# Designing an antibody Fv against the WSC domain of mouse sialate:O-sulfotransferase 2

The target is the WSC domain of mouse sialate:O-sulfotransferase 2: KAKYIGCYLDDTQSRALRGVSFFDYKKMTVFRCQDNCAERGYLYAGLEFGAECYCGHKIQAANVSESDCDMECKGERGSVCGGINRLSVYRLQ

The starting Fv, with its heavy chain (HC) and light chain (LC) each numbered sequentially: VH: QVQLVQSGAEVKKPGASVKVSCKAFGYSFTDGAIHWVRQAPGQGLEWVGWISLAKGSTKYAQKFQGRVTMTRDTSISTAYMELSRLRSDDTAVYYCARKLYTEGRKESEVWGQGTMVTVSS VL: DIQMTQSPSSVSASVGDRVTIACRASQDIYNVLNWYQQRPGKAPQLLIYAASNLVSGVPSRFSGSGSGTDFTLTINSLQPEDFATYYCQQRLSDPHTFGGGTKLEIK

Structure prediction before any mutation:
């Protein structure tokens, strides 16, 4: 049900998605992030650094080249979970 | 320790195709993007395109659209760039490069040694 | 496409000099800019990413600054091994365009 929106710039001092976050450096997947954000009523879920999930109601950053969303998800081969300071962002509904 | 090793120099006639390989050693081969950049003799750097190693998706600069194909074989950690309908102005050194993430979430890059492609009749 | 205008196209300087190289983007690229050094006959090497972050192992005499459209690479106390061509590259959007290069010659 989630729709991929793109790769977005992120910054530890000014987050693109400013809701809750959770990290799983062993088992993170795109679905786990989407599911957790949807459960909490957020419109967007973003994956960063292969293992970090950020939730938000709006995207407060620039769309960037997809080549920078290049880290594999820790919990799923073949899936991309952002990069360093880069979010793979999904719209949840 | 991470290294990209490219195939050897090629001499081609106009109208032919060339396929350059870029083999990765010493790191993960299932994620990241391989960028291809060329440099004609005495000229600057020109971006050709990139391929996602995880997804296989590609983007090419407009001037190469329709003539370039980038692929990868994750089982042997190798990316390829094929350029068809070669012209004399395709004579260049072709480089592959990838981003590396180092300790502390810092970035660097590794570049292949370059592959000289000469197109002449 | 985002145009990258680099100046000067060449510069002659002496060992010990301070050199600055400018790069201007045709539209806002935030800080998503790389600087490269290319020695004759060699592949380019990344010096600086995200406008100002030095790659590990790059000498501290190199620095980058700027954001938006105007960026600067500075080399403090030029050394003989810095004789090379320098390129900026925007990485914000495809195609990842390079500046035209600045050839640094030692005089």
């Amino acid at each position: 049900k989630a729709k991929y929106i793109g790769c977005y710039l992120d910054d530890t001092q000014s987050r693109a998605l400013r809701g809750v976050s959770f990290f799983d450096y062993k088992k993170m997947t795109v679905f786990r992030c989407q599911d957790n954000c949807a459960e909490r009523g957020y419109l967007y879920a973003g994956l960063e650094f292969g293992a970090e999930c950020y939730c938000g109601h709006k995207i407060q950053a620039a769309n960037v080249s997809e080549s920078d969303c290049d880290m594999e998800c820790k919990g799923e081969r073949g899936s991309v979970c952002g990069g360093i300071n880069r979010l793979s962002v999904y719209r949840l509904q | 320790q991470v290294q990209l090793v490219q195939s050897g120099a090629e001499v081609k006639k106009p109208g032919a195709s060339v396929k350059v390989s870029c083999k990765a050693f010493g790191y993960s081969f299932t994620d990241g993007a391989i960028h291809w950049v060329r440099q004609a003799p005495g000229q600057g750097l020109e971006w050709v395109g990139w391929i996602s190693l995880a997804k296989g998706s590609t983007k090419y600069a407009q001037k190469f659209q329709g003539r370039v194909t980038m692929t990868r074989d994750t089982s042997i950690s190798t990316a390829y760039m094929e350029l068809s309908r070669l012209r004399s102005d395709d004579t260049a050194v072709y480089y592959c490069a990838r981003k590396l993430y180092t300790e502390g979430r810092k970035e660097s890059e590794v570049w292949g040694q370059g592959t000289m492609v000469t197109v002449s009749s | 496409d985002i145009q990258m205008t680099q100046s000067p196209s060449s510069v002659s300087a002496s060992v010990g000099d301070r050199v600055t190289i400018a790069c201007r983007a045709s539209q806002d690229i935030y800080n998503v800019l790389n600087w490269y050094q290319q020695r004759p006959g060699k592949a380019p090497q990344l010096l600086i990413y995200a406008a100002s972050n030095l790659v590990s192992g790059v000498p501290s005499r190199f620095s980058g600054s700027g954001s938006g459209t105007d960026f600067t690479l500075t080399i403090n106390s030029l050394q003989p091994e810095d004789f090379a061509t320098y390129y900026c590259q925007q990485r914000l959007s495809d195609p990842h365009t390079f500046g035209g290069g600045t050839k640094l010659e030692i005089k």

All structures and outcomes here come from computation, and none from experiment.

## 1. HC A33S

Judged against the starting design, HC A33S confers slightly improved predicted binding. In CDR-H1, HC Ala33 rests against target Ser67. The serine instead meets target Asp70, making hydrogen bonds that include a backbone one, and HC Lys99 gains a salt bridge to the same aspartate. Better polar pairing around Asp70 may outweigh some packing lost elsewhere. This design becomes the running best.

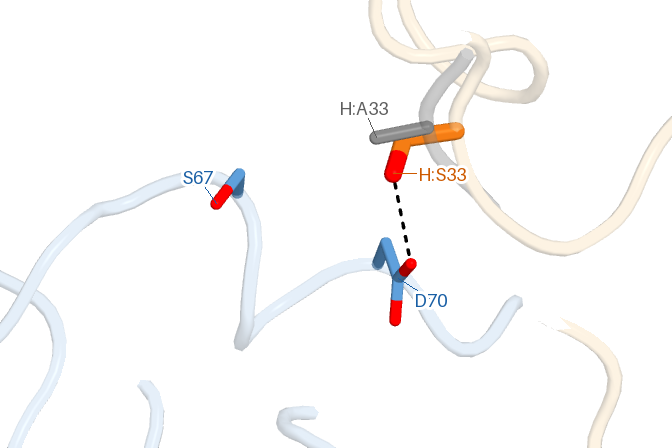
HC A33S beside target Ser67 and Asp70, with the old side chain gray, the new one orange and target residues blue. Here and below, any dashes link polar atoms that lie close in one sampled model; some don't hold up in repeat predictions, and the text doesn't count them.

## 2. HC A54S, Y101H and E107I with LC F92 in place of L92

Together, HC A54S, Y101H and E107I and LC L92F seem to help predicted binding. In CDR-H3, HC Ile107 settles against target Ile84, which the glutamate only grazed, while HC His101 keeps the tyrosine's hydrogen bond to target Asp70 and its contacts with Met71 and Ile84. In CDR-L3, LC Phe92 reaches target Ala62 as well as Val64. In CDR-H2, HC Ser54 gives up the alanine's packing against target Glu72 and Gly78.

Better coverage of nonpolar surface is a plausible explanation, but this design cannot assign credit to any one replacement. All four are carried forward.

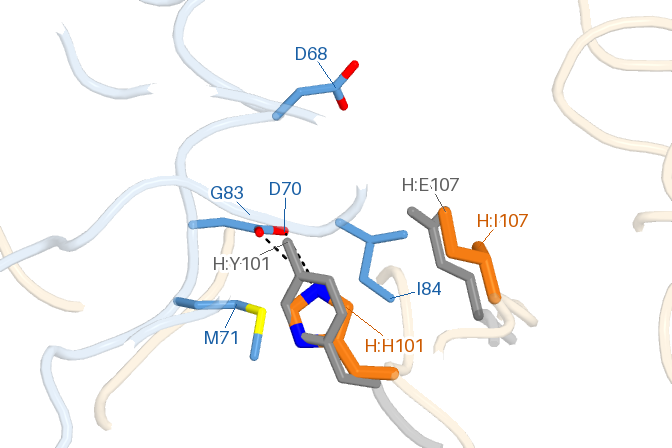
HC Y101H and E107I with target Asp68, Asp70, Met71 and Ile84.

## 3. HC S54L

For the HC S54L variant, modelled binding probably improves slightly. HC Ser54 only skims target Gly78 and Val80, whereas leucine lies against both and against Glu72. The larger nonpolar side chain appears to fill space along this target loop that serine leaves open. The replacement joins the running best.

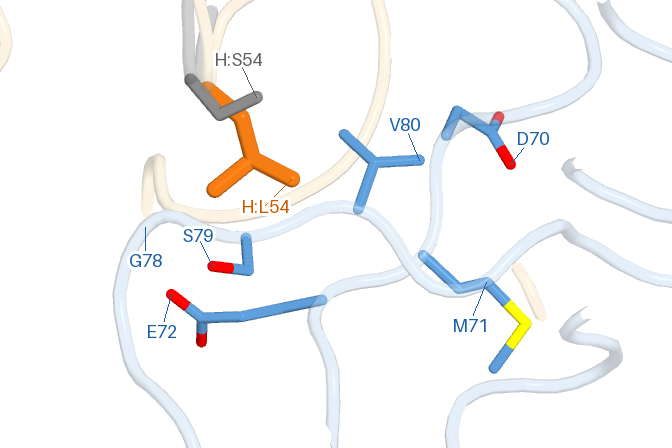
HC S54L with target Glu72, Gly78, Ser79 and Val80.

## 4. HC D31V, S33P, K55S and K99R

Against the running best, the combination of HC D31V, S33P, K55S and K99R likely ties on predicted binding. In CDR-H1, HC Asp31 contacts target Met71, and valine extends this to Asp70, Glu72, Gly78 and Val80. HC Pro33 leans on target Ser67, HC Arg99 keeps the salt bridges to target Asp68 and Asp70, and HC Ser55 loses the lysine's contact with target Val80.

New polar contacts appear elsewhere, but HC Gly32 loses its backbone hydrogen bond to target Asp70 and HC Leu54 loses some packing. Gains and losses may cancel. None of these replacements is kept.

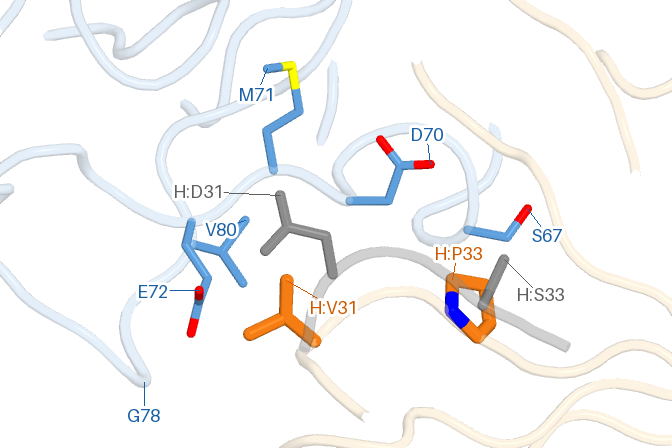
HC D31V and S33P with target Ser67, Asp70, Met71, Glu72, Gly78 and Val80.

## 5. HC D31N and H35T with LC N31L and S93K

Judged against the running best, HC D31N and H35T with LC N31L and S93K confer essentially no change in computed binding. HC Asn31 trades contact with target Met71 for a hydrogen bond to the Glu72 backbone, and LC Lys93 bonds to the backbone of target Asn63. HC Thr35 and LC Leu31 lose contacts that were already faint. New hydrogen bonds often do little more than replace bonds to water, which may be the case here. The running best stands.

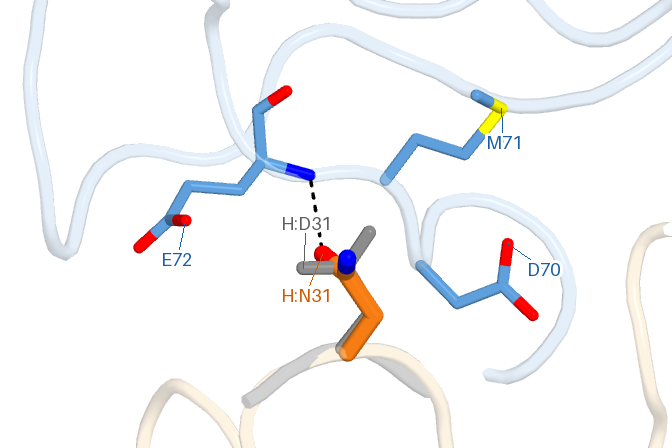
HC D31N with target Asp70, Met71 and Glu72.

## 6. HC S33F

HC S33F seems not to matter for predicted binding. In the model of the running best, HC Ser33 no longer shows its earlier bonds to target Asp70 and only brushes Ser67. Phenylalanine covers target Glu66, Ser67 and Asp70, but HC Asp31 and Leu54 lose some of their existing contacts. The ring appears to redistribute packing without a net gain, so serine stays.

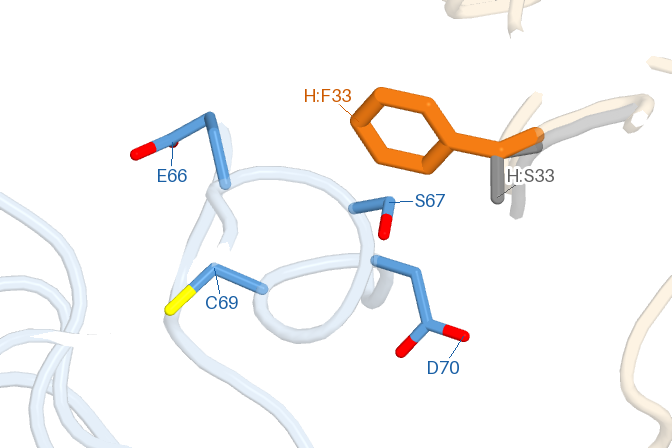
HC S33F with target Glu66, Ser67, Cys69 and Asp70.

## 7. HC D31S, K55T and H101Y with LC F92L

For the variant with HC D31S, K55T and H101Y and LC F92L, modelled binding probably persists unchanged. HC Ser31 and Thr55 make only glancing contacts, where their predecessors sat against target Met71 and Val80 respectively, and LC Leu92 loses target Ala62. HC Tyr101 keeps the hydrogen bond to target Asp70 and adds packing there, while HC Ser33 regains a backbone bond to it. These gains may offset the losses. The design is not carried forward.

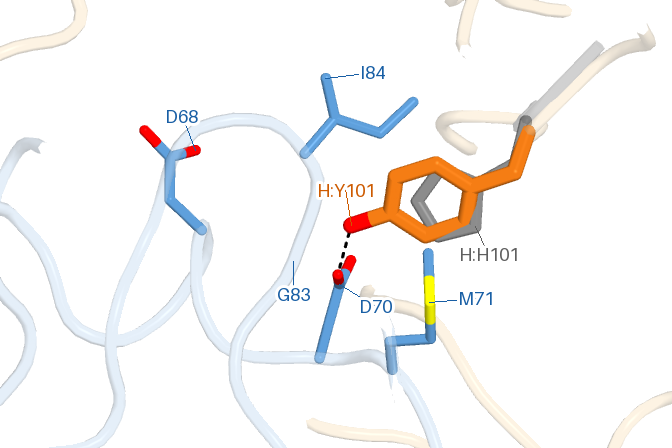
HC H101Y with target Asp68, Asp70, Met71 and Ile84.

## 8. LC F92L

Against the running best, LC F92L alone likely loses slightly on predicted binding. Either residue contacts target Val64 and makes a main-chain hydrogen bond with Ser65, but only phenylalanine reaches Ala62. HC Asp31 also slips off target Met71. Because it is isolated, this reversal suggests that the ring contributed modestly to design 2, probably by spanning more nonpolar surface. Phenylalanine is retained.

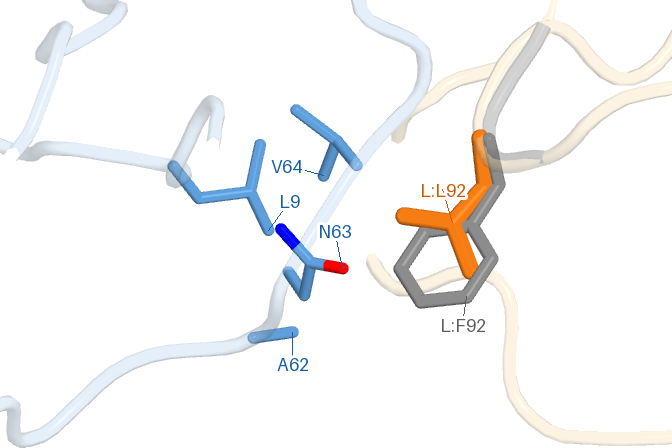
LC F92L with target Leu9, Ala62, Asn63 and Val64.

## 9. HC D31S

Judged against the running best, HC D31S confers no appreciable change in expected binding. Serine gives up the aspartate's contact with target Met71 and only grazes Asp70 and Glu72. Removing a negative charge near two target acids might look useful, but the result suggests that this charge costs little. Aspartate stays.

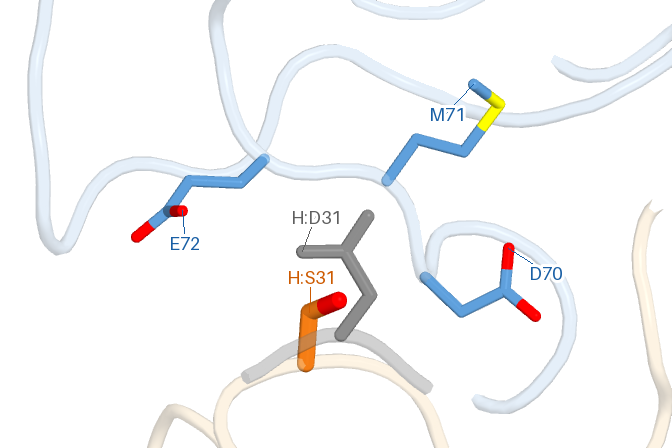
HC D31S with target Asp70, Met71 and Glu72.

## 10. HC D31Y

HC D31Y seems to make little difference to predicted binding. Despite its size, tyrosine behaves much like serine, leaving target Met71 and making only faint contact with Asp70 and Glu72. The ring apparently finds no surface to settle on, and it is not kept.

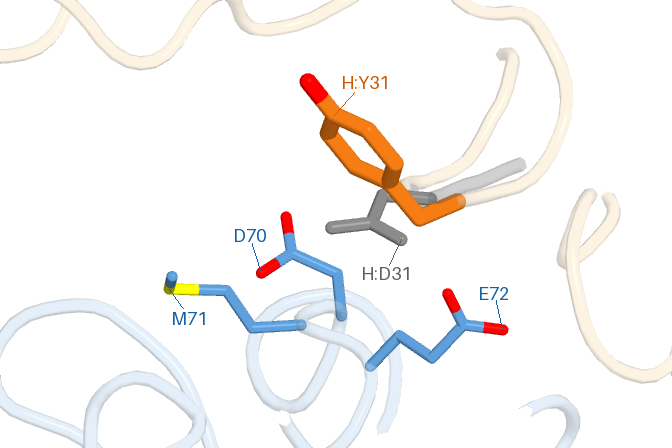
HC D31Y with target Asp70, Met71 and Glu72.

## 11. HC R105H

For the HC R105H variant, computed binding probably deteriorates. In CDR-H3, HC Arg105 forms a salt bridge with target Glu52, hydrogen-bonds to Tyr25 and lies against Phe49. Histidine keeps only the Phe49 contact. Being shorter and mostly uncharged at neutral pH, it presumably cannot serve the two polar partners. Arginine remains.

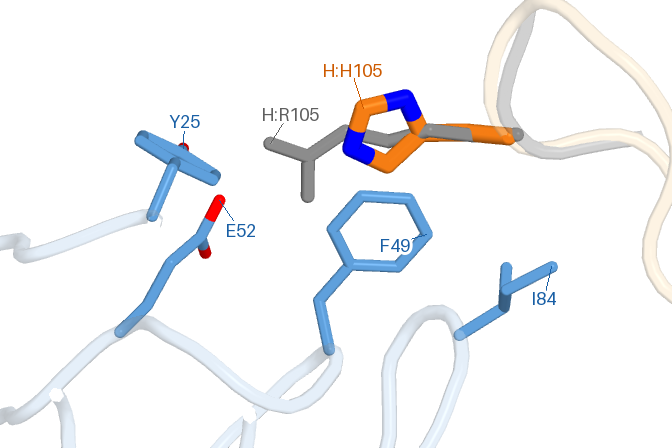
HC R105H with target Tyr25, Phe49, Glu52 and Ile84.

## 12. HC S33L

Against the running best, HC S33L likely ties on modelled binding. Leucine fits against target Ser67 and Asp70, where serine makes little contact. Meanwhile, LC His96 gains a hydrogen bond to target Ser67 but loses packing against Ser65, and HC Asp31 leaves target Met71. This again looks like an even exchange, and the running best is unchanged.

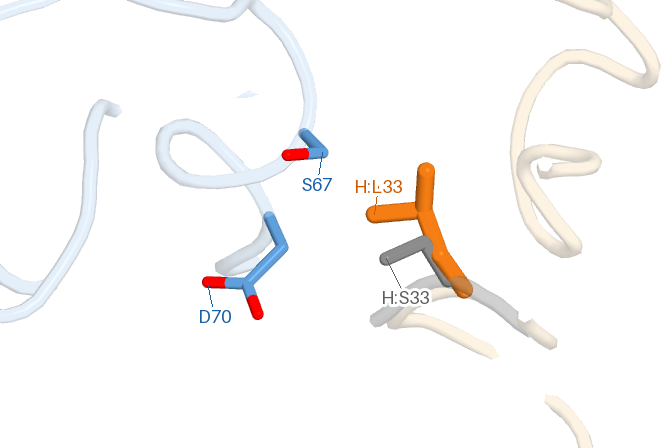
HC S33L with target Ser67 and Asp70.

## 13. LC S93Y

Judged against the running best, LC S93Y confers no clear change in predicted binding. In CDR-L3, LC Ser93 lightly touches target Ser65, and tyrosine touches Asn63 just as lightly. Along with the lysine in design 5, this suggests a peripheral position that adds little. Serine is kept.

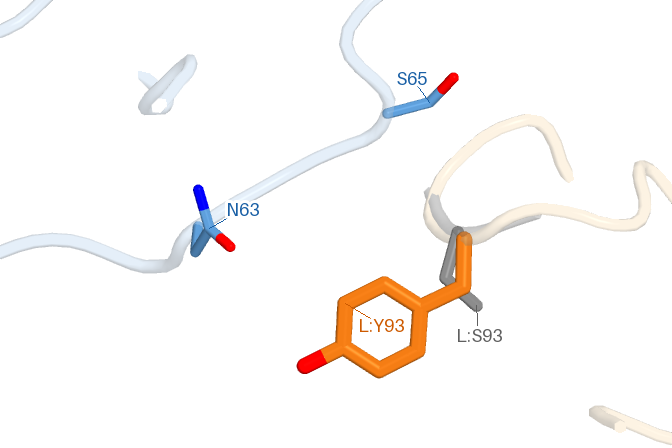
LC S93Y with target Asn63 and Ser65.

## 14. HC S33M

HC S33M seems not to matter for computed binding. Methionine replaces serine's faint contact with packing against target Ser67 and Asp70, and LC His96 and HC Asp31 change contacts as they do in design 12. The site apparently has room for a large nonpolar side chain without rewarding one. The replacement is set aside.

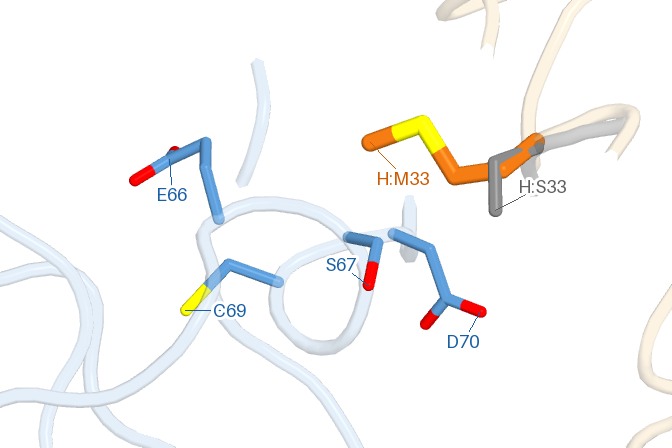
HC S33M with target Glu66, Ser67, Cys69 and Asp70.

## 15. HC K99E

For the HC K99E variant, predicted binding probably deteriorates. In CDR-H3, HC Lys99 forms salt bridges with target Asp68 and Asp70. Glutamate removes both and puts a negative charge beside those acids, and HC His101 also loses its hydrogen bond to target Asp70. Charge is the likely cause, which fits with arginine preserving the bridges in design 4. Lysine stays.

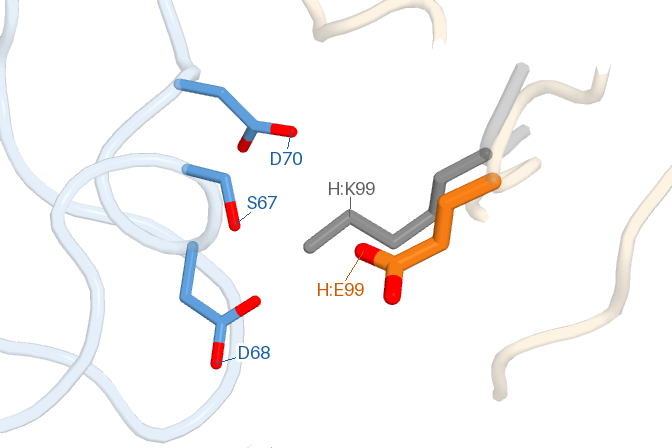
HC K99E with target Ser67, Asp68 and Asp70.

## The overall best and what the target wants

The overall best is design 3, which carries HC A33S, A54L, Y101H and E107I and LC L92F: VH: QVQLVQSGAEVKKPGASVKVSCKAFGYSFTDGSIHWVRQAPGQGLEWVGWISLLKGSTKYAQKFQGRVTMTRDTSISTAYMELSRLRSDDTAVYYCARKLHTEGRKISEVWGQGTMVTVSS VL: DIQMTQSPSSVSASVGDRVTIACRASQDIYNVLNWYQQRPGKAPQLLIYAASNLVSGVPSRFSGSGSGTDFTLTINSLQPEDFATYYCQQRFSDPHTFGGGTKLEIK

It is predicted to bind far better than the starting design, and its interface is modelled with confidence.

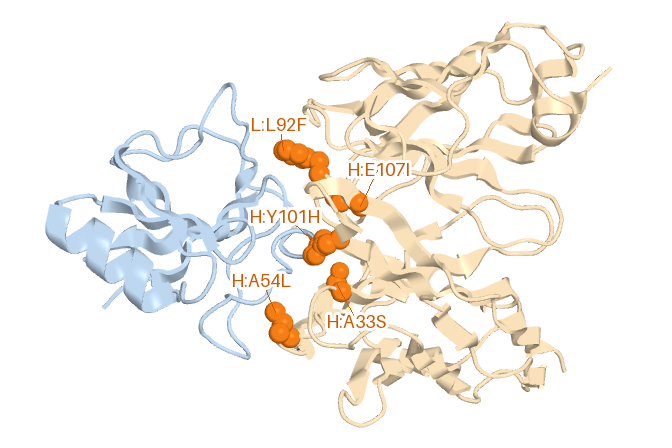
The whole final complex, with the target pale blue, the binder pale orange and side chains that differ from the start as orange spheres.

The predictions most clearly favor positive charges in CDR-H3: lysine at HC 99 (or perhaps arginine) facing target Asp68 and Asp70, and arginine at HC 105 reaching target Glu52, Tyr25 and Phe49. More modestly, they favor large nonpolar side chains at HC 54, where leucine covers target Glu72, Gly78 and Val80, and at LC 92, where phenylalanine spans target Ala62 and Val64. HC Ile107 against target Ile84 and a hydrogen-bonding ring at HC 101 beside target Asp70 also fit, though neither is tested alone.

The model further rests on positions that are never varied. HC Gly32 bonds to the backbone of target Asp70, HC Trp50 covers target Glu66 and Ser67, LC Tyr30 meets target Leu9 and Ala62, and LC Asp94 and His96 hydrogen-bond to target Ser65.

HC 31 and LC 93 appear tolerant. At HC 33, serine is slightly preferred to alanine, and further bulk brings no predicted gain. The changes the predictions argue against are an acid at HC 99, a shorter, mostly neutral residue at HC 105 and, less strongly, a smaller side chain at LC 92.